Engineer: The target is a phage gp6-like head-tail connector protein, with this sequence: MFLLDEKLLEDFKSRMRIFHAADDDNLKNILESSKVAVKRWCGTDNVSNPEIRELVIERSRYVYNDSLEFFNENFQSELMAVSLSHYDEGDD

The starting design is a helical minibinder: SEKEDERALREVVEELEEKIEKGEADLEIIIRAFRKLMKKLRKKKAKRLVRKAAREADRLLKKLYQ

Co-folded model of the target and the binder:
Amino acid sequence: MFLLDEKLLEDFKSRMRIFHAADDDNLKNILESSKVAVKRWCGTDNVSNPEIRELVIERSRYVYNDSLEFFNENFQSELMAVSLSHYDEGDD
Amino acid sequence: SEKEDERALREVVEELEEKIEKGEADLEIIIRAFRKLMKKLRKKKAKRLVRKAAREADRLLKKLYQ
């Protein structure tokens, strides 16, 4: 398991105040789906970048709270700004 | 040339604006178009056009979600 991915899970759990491990597999799946989506929009899923990390965590929070349908509109400006700042990454 | 690049920017904006008015655009379509355009403009170091493209992208987002 990559160490950065373990820290991402712990940061996500901390944000949501989840202190047990019973749901970890589900949370990991949510995080992976968010990394895929952010990579598609912004060209990278490198979570060592704070802007990318925040988008991944916030999308995952919306998924966890059954609110995903509101994410794109609520984060439209951030998605565009981050996406344009990473124009050299990803396939377009 | 800068004139060719400015024309390319104008054409992208016009096409996206038409798609938005027809209900044929979403966030991903606009992002992909501007990412492609910005890649070209930044490679050519066209700073003025990079700034103009960023302003146009913001305007089109507001139109999409009005």
């Amino acid at each position: 398991m990559f160490l950065l991915d373990e820290k991402l899970l712990e940061d996500f759990k901390s944000r949501m105040r989840i202190f047990h491990a019973a749901d970890d597999d589900n949370l990991k799946n949510i995080l992976e789906s968010s990394k895929v989506a952010v990579k598609r929009w912004c060209g990278t899923d490198n979570v060592s970048n704070p802007e990318i990390r925040e988008l991944v965590i916030e999308r995952s929070r919306y998924v966890y709270n059954d609110s995903l349908e509101f994410f794109n509109e609520n984060f439209q400006s951030e998605l565009m700004a981050v996406s344009l700042s990473h124009y050299d990454e990803g396939d377009d | 040339s800068e004139k060719e690049d400015e024309r390319a920017l104008r054409e992208v904006v016009e096409e996206l604006e038409e798609k938005i008015e027809k209900g044929e655009a979403d966030l991903e379509i606009i992002i992909r178009a501007f990412r492609k355009l910005m890649k070209k403009l930044r490679k050519k170091k066209a700073k003025r056009l990079v700034r103009k493209a960023a302003r146009e992208a913001d305007r089109l987002l507001k139109k999409l979600y009005q």

Where does it sit?

Analyst: Its second and third helices meet a mostly helical site, comprising the target's Arg40 and Trp41, the stretch from Asn72 through Met80 to Leu84, and an acidic tail bearing Tyr87. All structures and binding effects here come from computation, not measurement.

Engineer: In the first round, does L61M+Y65N leave binding intact?

Analyst: No, predicted binding is severely impaired. The binder's Leu61 and Tyr65, on helix 3, cover target Glu73, Gln76 and Met80, whereas the variant has no reliable placement. Asparagine may be too small to replace the ring.

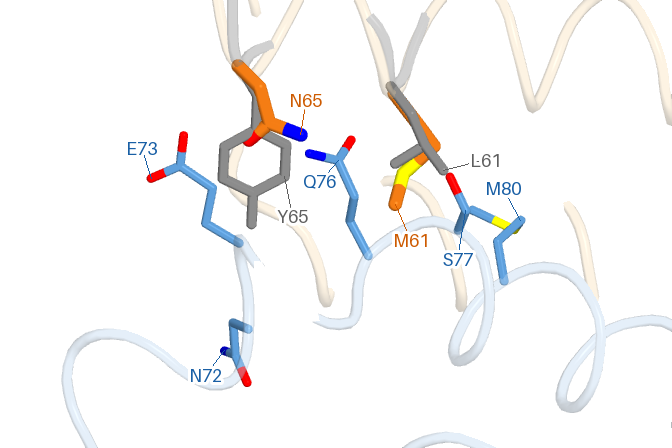
L61M+Y65N is laid onto the earlier pose, with old side chains gray, new ones orange, and target residues including Glu73, Gln76 and Met80 blue. Throughout, dashed lines are the polar contacts of just the one model drawn; the discussion ignores those that don't recur across predictions.

Engineer: Where does D58E+L61A stand relative to the incumbent, still our starting design?

Analyst: Far ahead in the predictions, so it takes over. Binder Glu58 reaches target Met80, where the shorter aspartate has no steady contact, while Ala61 only grazes Gln76 and Met80. Helix 2 gains contacts with target Ser83 and Tyr87, perhaps because less bulk at 61 lets the binder settle differently.

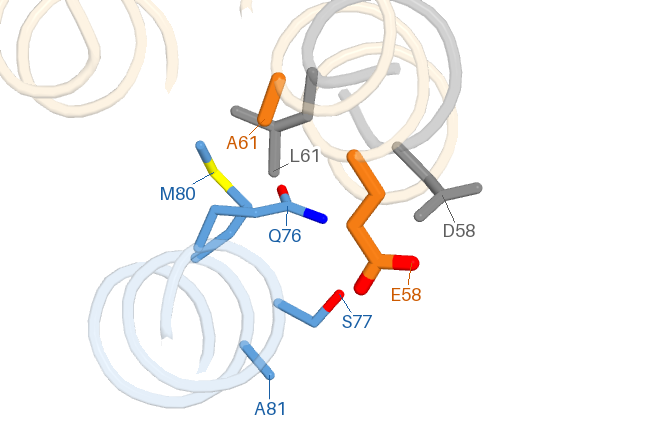
D58E+L61A is shown with target Gln76, Ser77 and Met80.

Engineer: Give a verdict on I30M+K39I+Y65R: tighter, looser or the same?

Analyst: Much looser, as modelled, with no dependable pose. The replacements remove binder Lys39's salt bridge to target Asp92, lose the aromatic ring beside target Gln76, and alter a contact with Met80. Any of these could contribute.

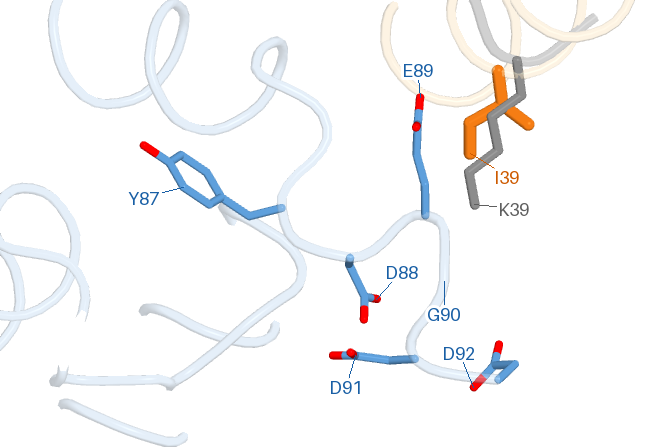
K39I is shown with target Tyr87, Asp88 and Asp92.

Engineer: Imagine the incumbent with only E28Q+R32L+A61D changed. How would its affinity compare?

Analyst: Expected affinity is far lower, and placement uncertain. Removing binder Arg32 should ease repulsion from target Arg40, but neutral Gln28 cannot keep Glu28's salt bridge to that arginine. Binder Asp61 would also put charge near the target's hydrophobic Met80.

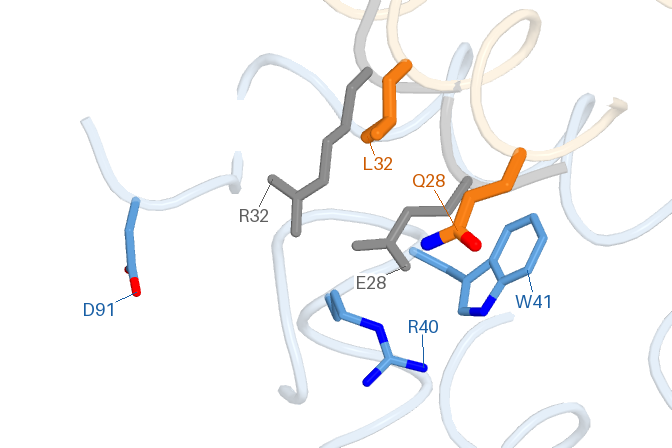
E28Q+R32L is shown with target Arg40 and Trp41.

Engineer: Does binding survive E28R+I31V?

Analyst: No, it is predicted to suffer badly, and no clear pose emerges. Binder Arg28 would face target Arg40 with like charge, while valine shortens the side chain resting against target Trp41, Met80 and Ser83.

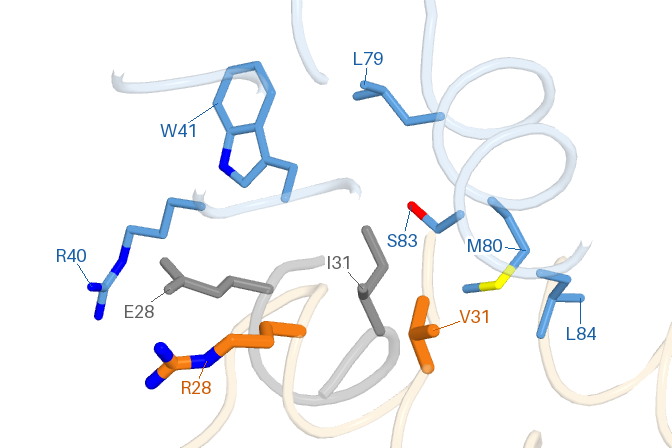
E28R+I31V is shown with target Arg40, Trp41 and Met80.

Engineer: Where does R32H+A57F place against the incumbent?

Analyst: Far behind in predicted binding, without a trustworthy pose. Binder Ala57 just brushes target Met80 and Leu84, so a phenyl ring may not fit. Histidine's effect near target Arg40 cannot be separated out.

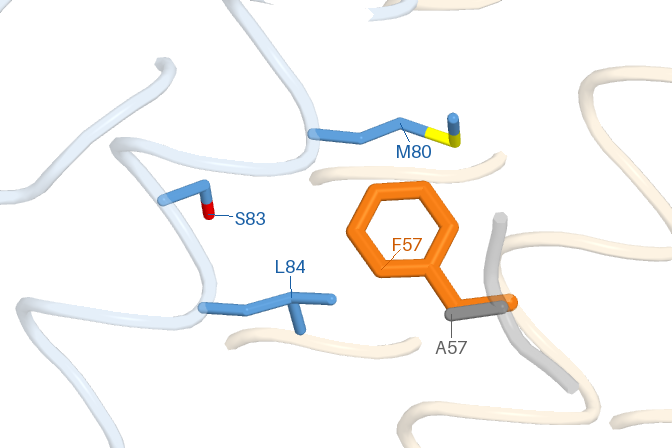
A57F is shown with target Met80, Ser83 and Leu84.

Engineer: Is L27Y+Y65F tighter, looser or the same?

Analyst: Much looser, by computation. Binder Tyr27 gains contact with target Trp41 and a hydrogen bond to Asn72, but leaves Gln76. Binder Phe65 keeps target Gln76 and loses Asn72 and Glu73. The gains apparently fail to cover the losses.

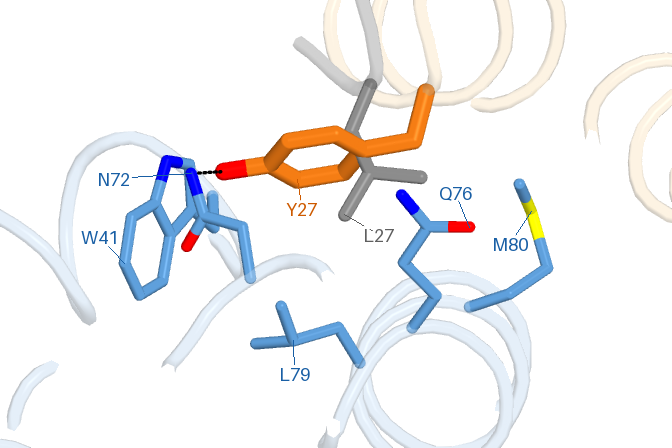
L27Y is shown with target Trp41, Asn72 and Leu79.

Engineer: Suppose only A61D+Y65E changes. What happens to affinity?

Analyst: Predicted affinity falls steeply, and the binder cannot be placed reliably. A small side chain near target Met80 and a ring against target Glu73 both become acids, which probably suit neither a hydrophobic neighbour nor a negative one.

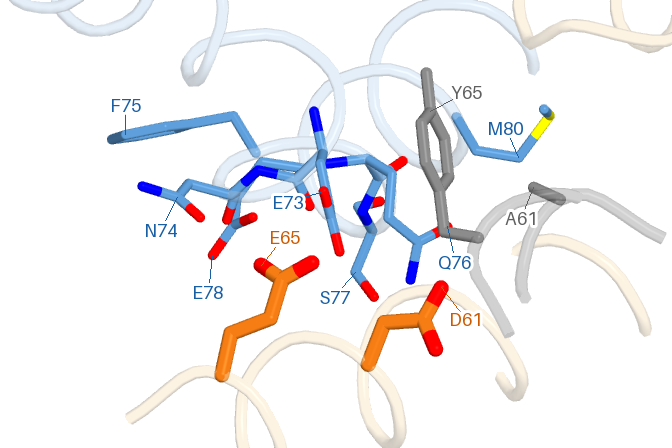
A61D+Y65E is laid onto the earlier pose beside target Glu73, Gln76 and Met80.

Engineer: Does M38F+Y65F preserve binding?

Analyst: No, modelled binding is greatly weakened. Binder Phe38 still meets target Leu84 and Tyr87, and Phe65 keeps the tyrosine's partners. Binder Lys39 and Arg42 lose touch with target Asp88, but the contacts hardly explain so large a drop.

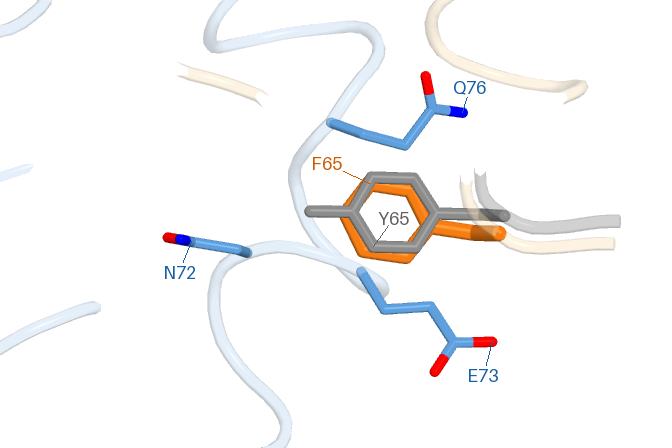
Y65F is shown with target Asn72, Glu73 and Gln76.

Engineer: Where does A54G+A61T stand?

Analyst: About level in the predictions, so the incumbent stays. Binder Gly54 skims target Leu84 as alanine does, and Thr61 rests against target Gln76. A small, uncharged side chain seems acceptable at 61.

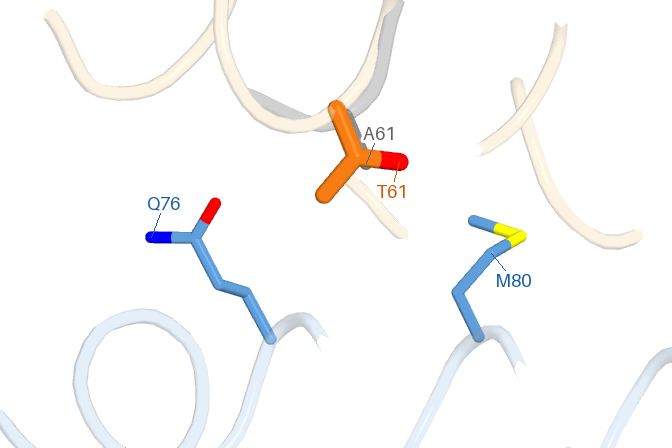
A61T is shown with target Gln76 and Met80.

Engineer: What is the verdict on E28R+K39V?

Analyst: Far looser predicted binding, with the pose unresolved. The binder gives up its salt bridges from Glu28 to target Arg40 and from Lys39 to target Asp92, which plausibly hold helix 2 in register.

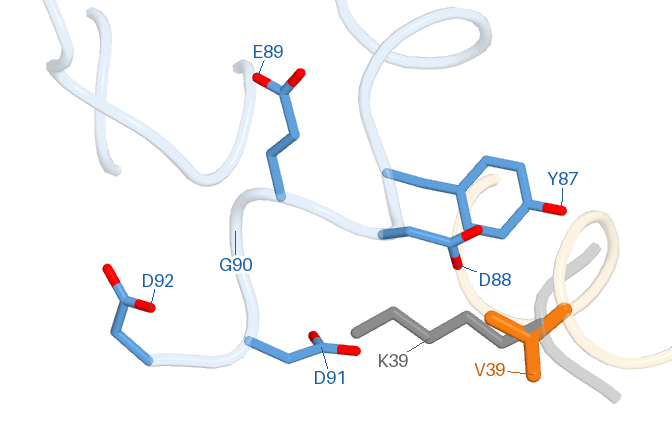
K39V is shown with target Tyr87, Asp88 and Asp92.

Engineer: Picture the incumbent with M38E+E58V. How does affinity compare?

Analyst: It is computed to be much lower, with no convincing placement. Binder Met38 lies against target Leu84 and Tyr87, where burying a charge would likely be costly. Valine may also lack binder Glu58's reach to target Met80.

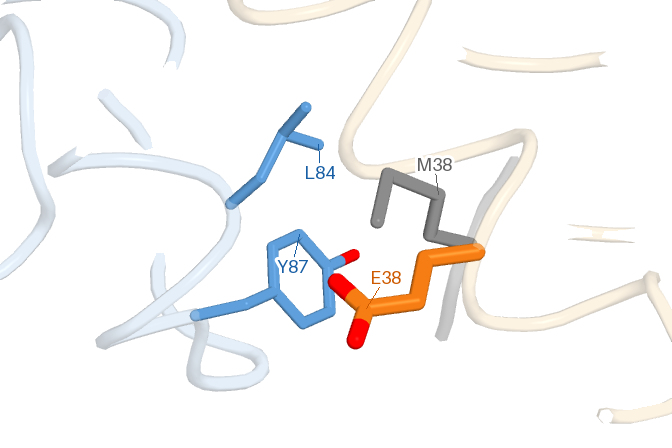
M38E is shown with target Leu84 and Tyr87.

Engineer: Does D5A+E14R+I31L leave binding intact?

Analyst: Yes, and predicted binding improves, making this the incumbent. Binder Leu31 keeps isoleucine's contacts with target Trp41, Met80 and Ser83. Binder Arg35 gains a hydrogen bond to Ser83, and Leu27 takes over from Ile30 against Met80. The helix 1 positions, 5 and 14, make no steady target contact before or after, though they could help indirectly.

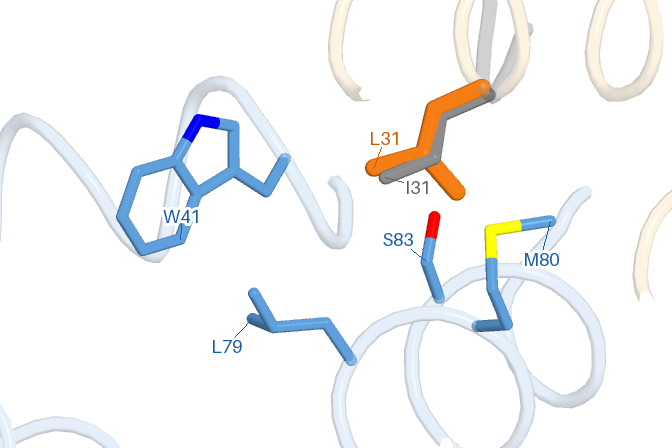
I31L is shown with target Trp41, Met80 and Ser83.

Engineer: Where does K22N+A54K stand against that incumbent?

Analyst: Far behind, as modelled. Binder position 22 stays off the interface, while Lys54 presses on target Leu84, which alanine only skims. The added bulk may shift helix 2, since binder Leu27, Leu31 and Arg35 lose contacts with target Met80, Ser83 and the Cys42 backbone, respectively.

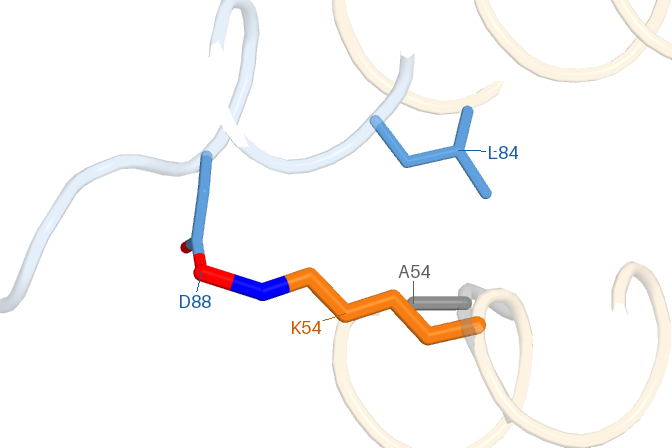
A54K is shown with target Leu84 and Asp88.

Engineer: Tighter, looser or the same for I30L+V50K?

Analyst: Tighter by prediction, and both replacements carry forward. Binder Lys50 keeps valine's contact with target Tyr87 and adds a hydrogen bond, plausibly because its long chain and amine suit both ring and hydroxyl. Position 30 remains marginal to target Met80. Packing also shifts, with binder Phe34 replacing Met38 against target Leu84.

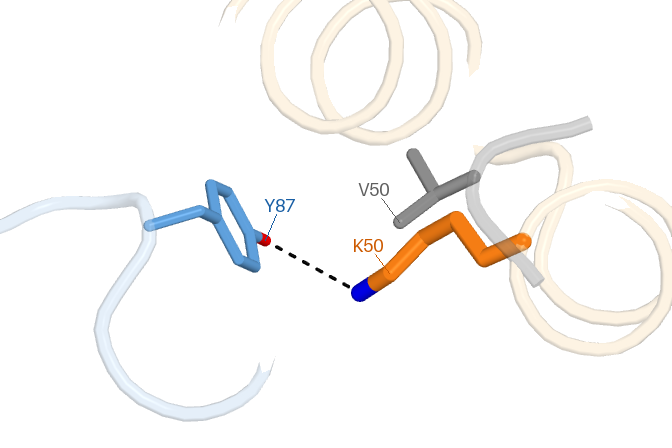
V50K is shown with target Tyr87.

Engineer: Imagine L31I+K50Y on this incumbent. How would affinity compare?

Analyst: Expected affinity is lower, so neither is kept. Binder Tyr50 still hydrogen-bonds to target Tyr87 but loses lysine's packing. Binder Ile31 adds contact with target Ser83, while Arg35 loses its hydrogen bond there. That bond arrived in the round introducing Leu31, suggesting a link, though neither round isolates it.

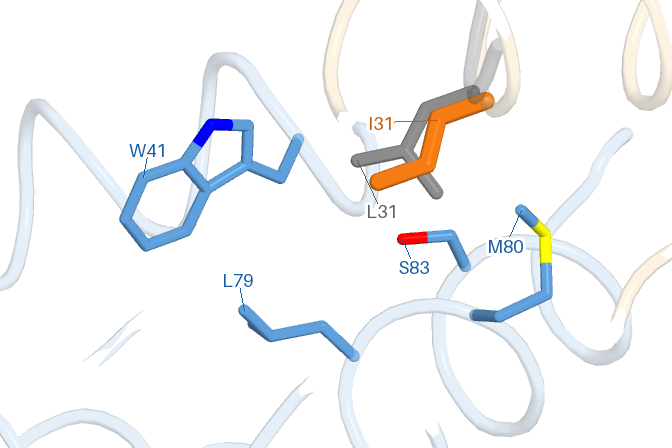
L31I is shown with target Trp41, Met80 and Ser83.

Engineer: Which design is best overall?

Analyst: The one carrying D5A+E14R+I30L+I31L+V50K+D58E+L61A. It has a confidently modelled interface and is predicted to bind far better than the start: SEKEAERALREVVRELEEKIEKGEADLEILLRAFRKLMKKLRKKKAKRLKRKAAREAERLAKKLYQ

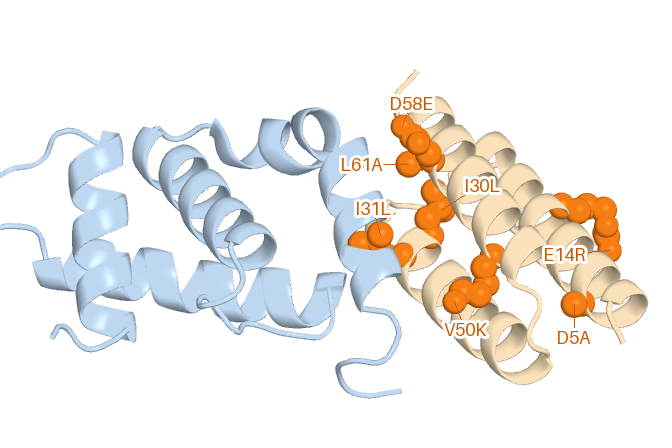
The final complex shows the target in pale blue and the binder in pale orange, with side chains that differ from the start as orange spheres.

Engineer: What does this target want from a binder?

Analyst: The predictions favor a hydrophobic helix 2 face with matching charges at its edges. Binder Leu27, Leu31, Phe34 and Met38 cover target Trp41, Leu79, Met80, Leu84 and Tyr87. An acid at binder position 28 pairs with target Arg40, while binder Lys39 and Arg42 pair with target Asp92 and Asp88. Binder Arg35 hydrogen-bonds to the target backbone at Cys42, Ser83, His86 and Glu89.

On binder helix 3, they favor lysine at 50, tyrosine at 65, and small, uncharged residues at 54, 57 and 61. They disfavor broken salt bridges, acids at 38 or 61, bulk at 54 or 57, and replacing Tyr65, even with phenylalanine. Every round combines replacements, so each preference for a single position remains an inference.